Redesigning a minibinder for Rhizopus replication factor A protein 3

The starting design was a helical minibinder of 76 residues, modelled against replication factor A protein 3 from Rhizopus. Structures and outcomes here were all computed, and none was checked by experiment.

Target sequence: MTDIPSGKLVLLRDLHKCRKGDTVRITGIWEVQEGFTGILSYEGIEVEVRMDYQADISLNGHLVQCIGEILEEPTFGILRINGRILRNVDMLDMELYEKVTDLVNKTLNQ

Starting binder: NKPFEEYSEEEQKIIKIVEVLLKDDFKSKAEAKYYIRRLRKELKKELEEAKASGDGGSGFLALLMEALIIALSARQ

Here is the predicted structure of the unmutated complex.
């Protein structure tokens, strides 16, 4: 039995390595779209995130962590996530966060 | 343990990152503690290997392990 966090810790640039149905923990700049949808982006990589509730509008333009499920196999075009949690993480140093993320994934063979 | 503001800027950043990595969404406190303990165990191996080889990464690993100890203590 393996106890793991509910979401795989994944950088946006590595999200293409995940599969449909995977729960992921991703981080990027949140841009509100129509409906309950937003775009999470970092360094040119974009992911469409669909919530089942109205996200806090104050998150718009901020660094946000999302926990959610991949809806479709990574292919051409924008990846789509069914988001469950969004939170402001403006306090993160993203360069350092990426270094930590890579180390954790290497260490746990993720 | 010392007050958060007494840690260096780099230490403070790593502590915050660990908090974000571990925030929410474990099914239980026990799952969170298991994950942290497993991660610390594997990082200890990495730290020992880095020390033995003279790799310059041992300082970063030590800081990360300290941040994980803090996170584990918060979940007692």

The binder's first helix lay across the target's Val89, Met91, Leu92, Leu96, Tyr97 and Val100. The following loop met the target's Pro5, Ser6, Arg25 and Arg87, while the second and third helices covered a helical stretch of the target from Lys99 to Leu108. Each variant below made several substitutions in the best design so far and was compared with it.

1. The first variant changed aspartate 24 to glutamate, aspartate 25 to serine and tyrosine 35 to leucine. These had, respectively, formed a salt bridge with the target's Arg87, hydrogen-bonded to its Ser6, and packed on its Pro5 and Leu108. Predicted affinity decreased sharply. Glu24 kept the salt bridge, but Ser25 only grazed the target and Leu35 made no lasting contact. Losing the aromatic ring's packing may have contributed.

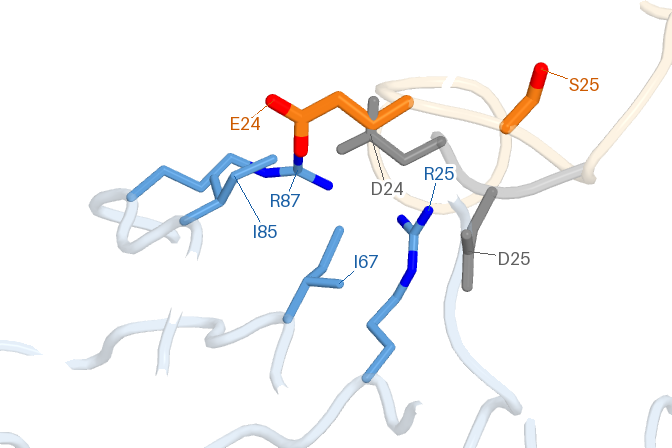
Aspartate 24 to glutamate and aspartate 25 to serine near the target's Arg25, Ile85 and Arg87, with the old binder overlaid on the new pose; old side chains are gray, new ones orange and target residues blue. In every panel, a dashed line is a polar contact in that particular model; only those that persist from model to model count as bonds in the text.

2. Valine 20 to isoleucine was paired with glutamate 46 to glutamine. The valine sat against the target's Val89 and Leu92, and the glutamate brushed its Lys106 and Thr107. Computed binding was essentially unchanged, and the starting design stayed. Ile20 reproduced the valine's contacts, while Gln46 added a hydrogen bond to the target's Thr107 without evident net benefit.

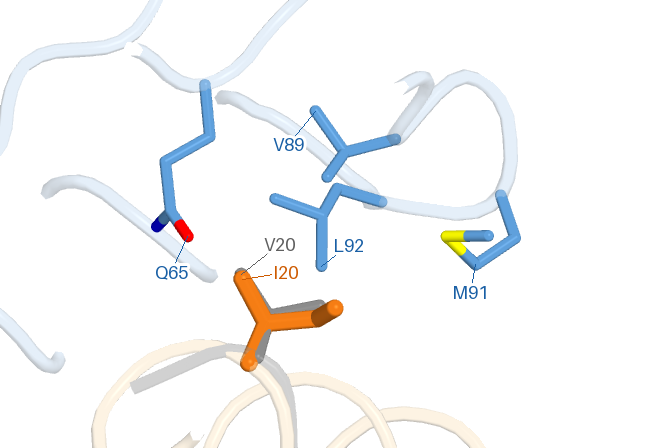
Valine 20 to isoleucine beside the target's Val89, Met91 and Leu92.

3. Next came phenylalanine 26 to tryptophan and phenylalanine 60 to glutamine. The loop's Phe26 rested on the target's Pro5, and the third helix's Phe60 on its Lys99, Val100 and Leu103. The variant came out far behind in the prediction, with no reliable placement on the target. A bulkier ring in the loop or the loss of hydrophobic cover could have been responsible.

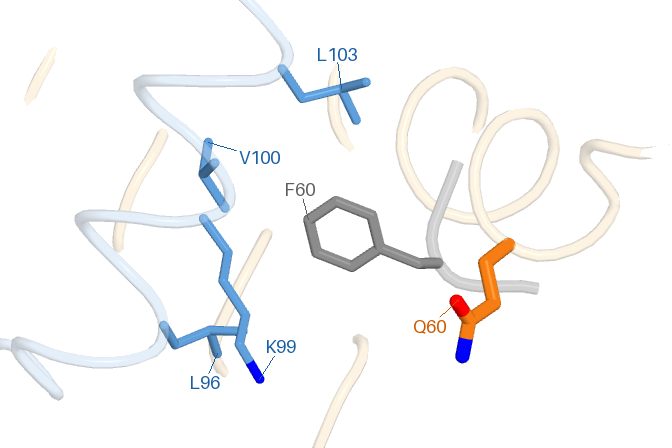
Phenylalanine 60 to glutamine near the target's Lys99, Val100 and Leu103.

4. Aspartate 25 to glycine removed the side chain at the target's Ser6, while glutamate 46 to glutamine revisited the light contact with its Lys106 and Thr107. Predicted affinity increased, making this the best design so far. Gln46 again hydrogen-bonded to the target's Thr107, and Gly25 only skimmed the surface. Glycine permits backbone angles that other residues resist, so it may have eased the loop, though it was never tested alone.

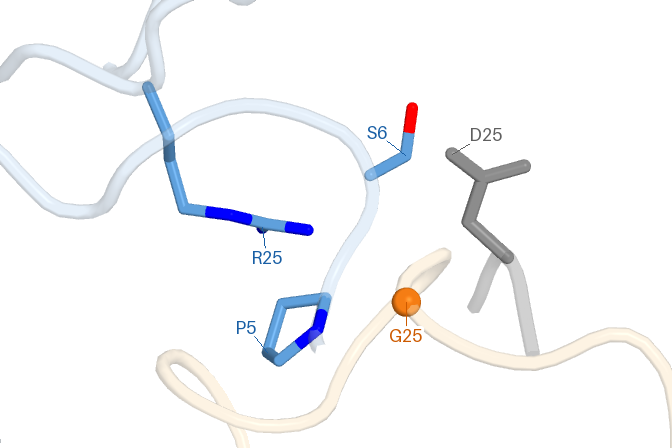
Aspartate 25 to glycine by the target's Pro5, Ser6 and Arg25, with the old binder overlaid on the new pose.

5. Two loop substitutions followed, aspartate 24 to leucine and phenylalanine 26 to tyrosine. Asp24 paired with the target's Arg87, while Phe26 now just brushed its Ile4. The modelled interaction got much weaker, and the pose became uncertain. Leucine cannot form a salt bridge, which is one plausible cause.

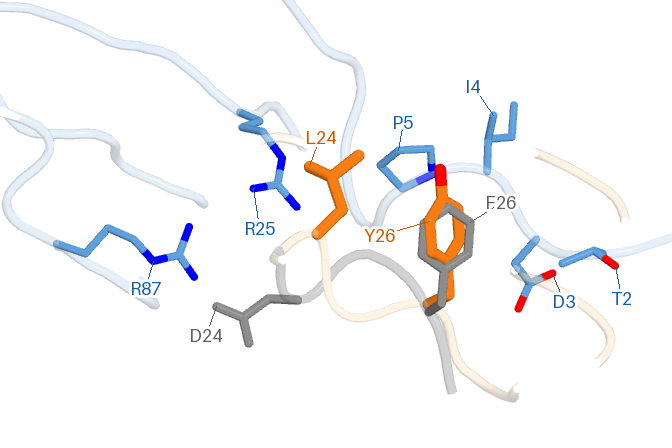
Aspartate 24 to leucine and phenylalanine 26 to tyrosine, overlaid on the earlier pose near the target's Ile4, Pro5 and Arg87.

6. This variant took leucine 21 to glutamate and lysine 27 to arginine. The leucine packed on the target's Leu9, and the lysine hardly reached its Asp3. Computed binding went down steeply, leaving no trustworthy pose. The likelier culprit was Glu21, since burying a charge against hydrophobic side chains is costly.

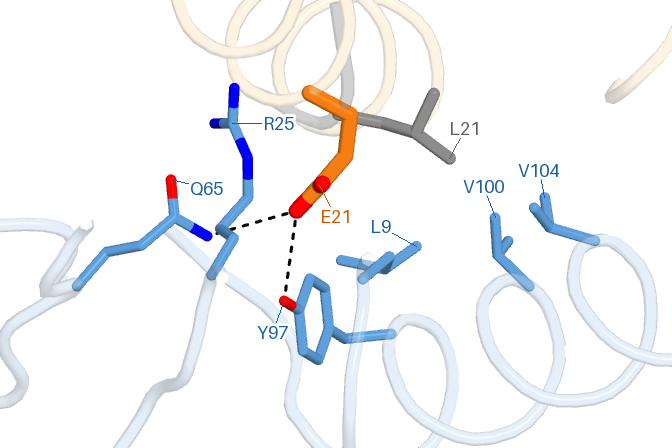
Leucine 21 to glutamate among the target's Leu9, Tyr97 and Val100.

7. Valine 20 to isoleucine returned, now with glutamine 46 to asparagine. The valine touched the target's Val89 and Leu92, and the glutamine hydrogen-bonded to its Thr107. Predicted affinity was much lower, although both sets of contacts survived. The binder's Leu21 gained packing on the target's Tyr97, while its Lys23 drew near the target's Arg87. Those like charges may have repelled, but the contacts do not clearly explain so large a drop.

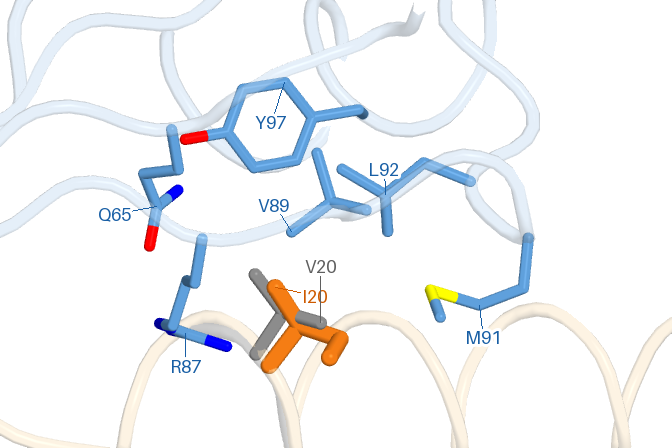
Valine 20 to isoleucine with the target's Arg87, Val89, Leu92 and Tyr97.

8. Valine 20 to aspartate came with tyrosine 35 to tryptophan, altering contacts with the target's Val89 and Leu92 and with its Leu108, respectively. In the prediction, this pair fell far behind and could not be placed with confidence. Aspartate probably suited the hydrophobic patch poorly, and the larger ring may have added strain.

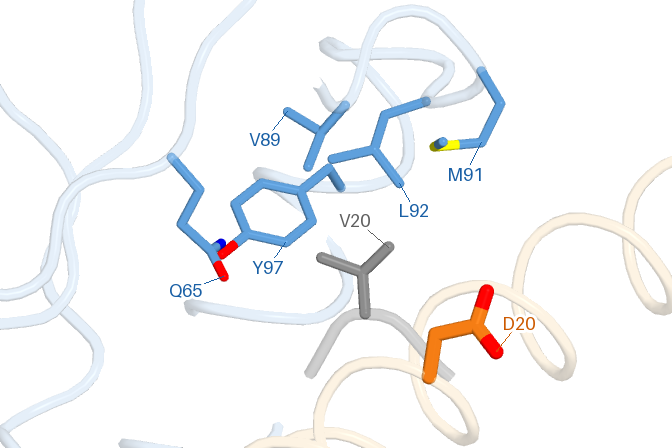
Valine 20 to aspartate, overlaid on the earlier pose beside the target's Val89 and Leu92.

9. The substitutions here were lysine 16 to leucine, isoleucine 17 to phenylalanine and phenylalanine 26 to valine. Lys16 lay on the target's Met91, Ile17 nestled among its Leu92, Leu96, Tyr97 and Val100, and Phe26 grazed its Ile4. Predicted affinity decreased greatly, and no dependable pose emerged. Ile17 was closely surrounded, so a rigid ring may not have fitted there.

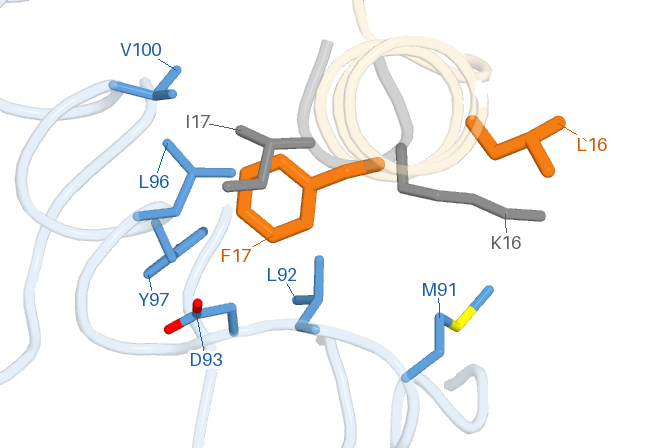
Isoleucine 17 to phenylalanine and lysine 16 to leucine near the target's Met91, Leu92, Leu96, Tyr97 and Val100.

10. Lysine 16 to glutamate, valine 20 to lysine and aspartate 24 to glutamate were combined. In order, the old residues met the target's Met91, its Val89 and Leu92, and its Arg87. Computed binding went far down, with the binder's position unresolved. Lys20 would have put a charge on a nonpolar patch, perhaps repeating the difficulty with aspartate.

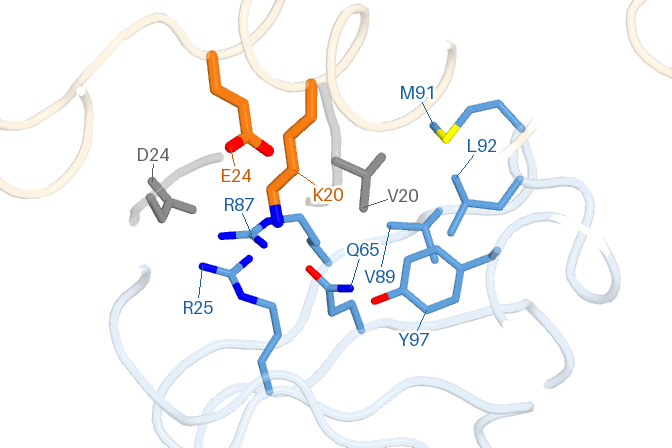
Valine 20 to lysine and aspartate 24 to glutamate, overlaid on the earlier pose near the target's Arg87, Val89 and Leu92.

11. Valine 20 to phenylalanine accompanied leucine 43 to arginine. The valine contacted the target's Val89 and Leu92, and the second helix's leucine its Leu103 and Thr107. The modelled interaction got markedly weaker, without a convincing pose. Crowding by Phe20 or the charge of Arg43 could each have disrupted hydrophobic packing.

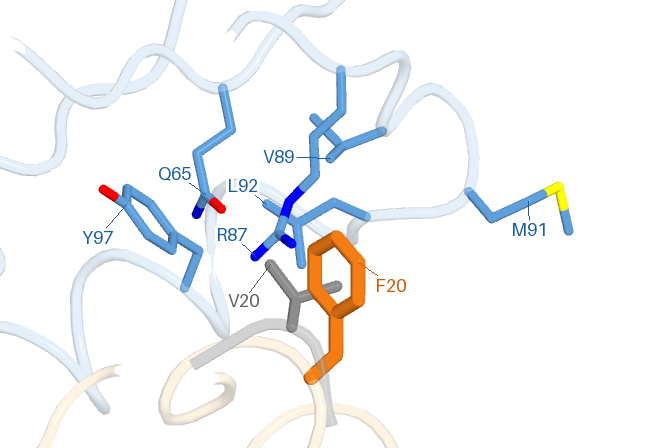
Valine 20 to phenylalanine beside the target's Val89, Met91 and Leu92.

12. Another variant changed lysine 13 to arginine, aspartate 24 to glutamine and tyrosine 35 to methionine. The first two had formed salt bridges with the target's Asp93 and Arg87, respectively, and the tyrosine packed on its Leu108. Predicted affinity was far lower, and the pose was unreliable. Arg13 preserved its charge, so suspicion falls more on the neutral Gln24 or the missing ring.

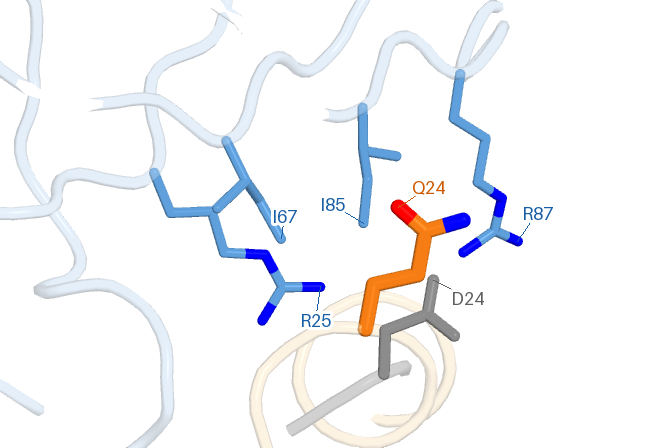
Aspartate 24 to glutamine near the target's Arg25, Ile85 and Arg87.

13. Leucine 21 to isoleucine was tried with leucine 63 to glutamine. Leu21 touched the target's Leu9, whereas Leu63 had no regular partner on the target. This variant came out ahead in the prediction and became the best design so far. Ile21 packed on the target's Leu9 and Tyr97, and the backbones of Ile21 and Asp24 hydrogen-bonded to its Arg25. Isoleucine's branching may have seated the helix end better, though Gln63, still off the interface, could have helped indirectly.

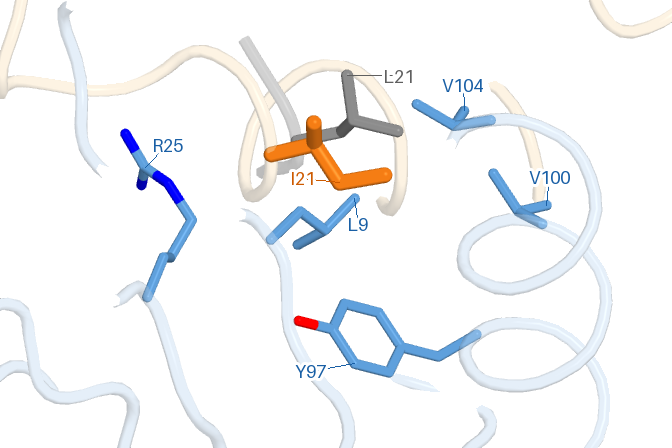
Leucine 21 to isoleucine among the target's Leu9, Arg25 and Tyr97.

14. Glutamate 10 to leucine came with glutamate 31 to aspartate and tyrosine 34 to arginine. Glu10 grazed the target's Leu96, and the other two made no consistent contact. Computed binding went up, and all three were carried forward. Leu10 packed on the target's Leu96, plausibly extending the hydrophobic interface, while Asp31 and Arg34 stayed clear. The third helix also changed its contacts: Leu64, Met65 and Leu68 gained the target's Lys99, Leu103 and Val100, respectively, as Phe60 left the last two. Asp24 lost its backbone bond to the target's Arg25.

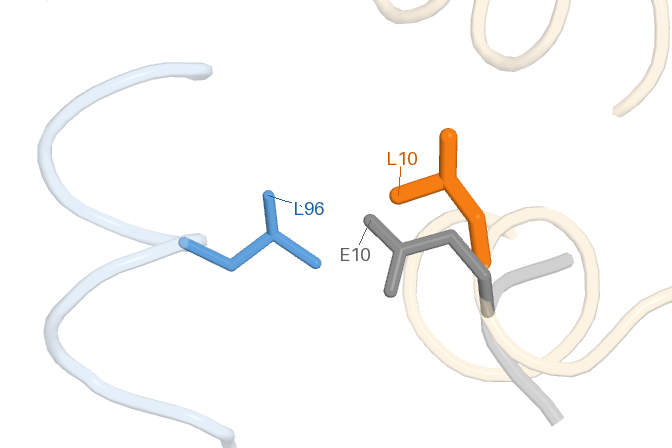
Glutamate 10 to leucine next to the target's Leu96.

15. Lysine 23 to serine, lysine 27 to alanine and phenylalanine 60 to glutamate followed. Lys23 packed on the target's Arg87 and bonded through its backbone to the target's Arg25, Lys27 had no steady partner, and Phe60 rested on the target's Lys99. Predicted affinity held about level, so the variant was not kept. Ser23 hydrogen-bonded to both arginines, Ala27 barely reached the target, and Glu60 formed a salt bridge with its Lys99. Polar contacts may have offset lost packing, especially with Phe60 already less engaged.

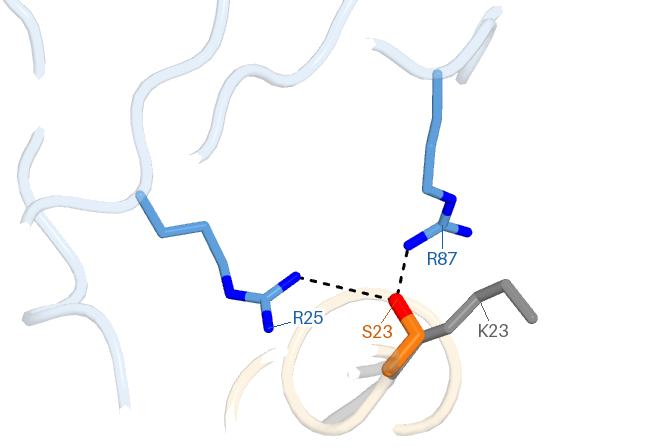
Lysine 23 to serine by the target's Arg25 and Arg87.

16. Lysine 23 to serine, at the same two target arginines, was paired with methionine 65 to arginine, where the methionine lay on the target's Leu103. Computed binding hardly moved, and neither substitution was retained. Ser23 hydrogen-bonded to the target's Arg87, and Arg65 still packed on its Leu103, presumably using the nonpolar stem of its side chain.

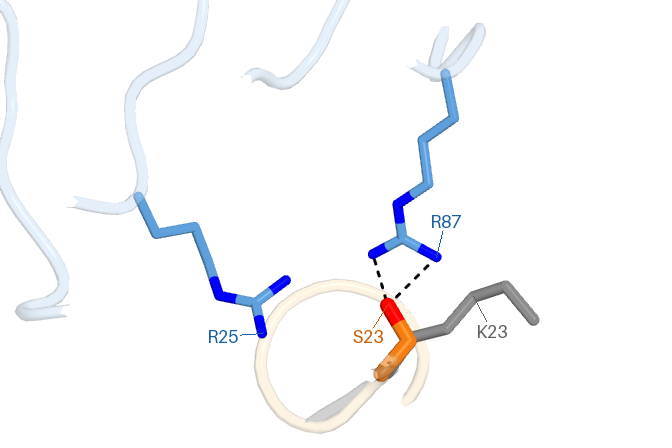
Lysine 23 to serine alongside the target's Arg25 and Arg87.

The best design overall was variant 14, with a confidently modelled interface and a far higher predicted affinity than the start. It carried Leu10, Ile21, Gly25, Asp31, Arg34, Gln46 and Gln63.

Final binder: NKPFEEYSELEQKIIKIVEVILKDGFKSKADAKRYIRRLRKELKKQLEEAKASGDGGSGFLAQLMEALIIALSARQ

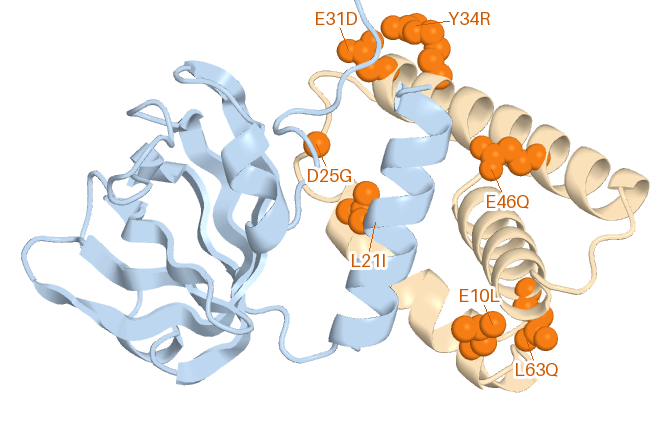
The final complex, with the target pale blue, the binder pale orange and side chains that differ from the start as orange spheres.

The predictions favor aliphatic side chains along the binder's first helix: Leu10 and Ile14 on the target's Leu96, Ile17 among its Leu92, Tyr97 and Val100, Val20 on its Val89, and Ile21 on its Leu9 and Tyr97. Around that core, they favor Lys13 opposite the target's Asp93, Asp24 opposite its Arg87, a flexible Gly25 by its Ser6, and Gln46 bonding to its Thr107. The binder's Tyr35, Leu39, Leu43, Leu64 and Leu68 supply hydrophobic cover for the target's helix, while positions 23, 60 and 65 tolerated polar replacements in the final design.

They argue against charges at binder positions 20, 21 and 43, aromatic rings at 17 and 20, and replacing Asp24, Phe26 or Tyr35. Because every substitution came with others, these preferences remain inferences from combinations.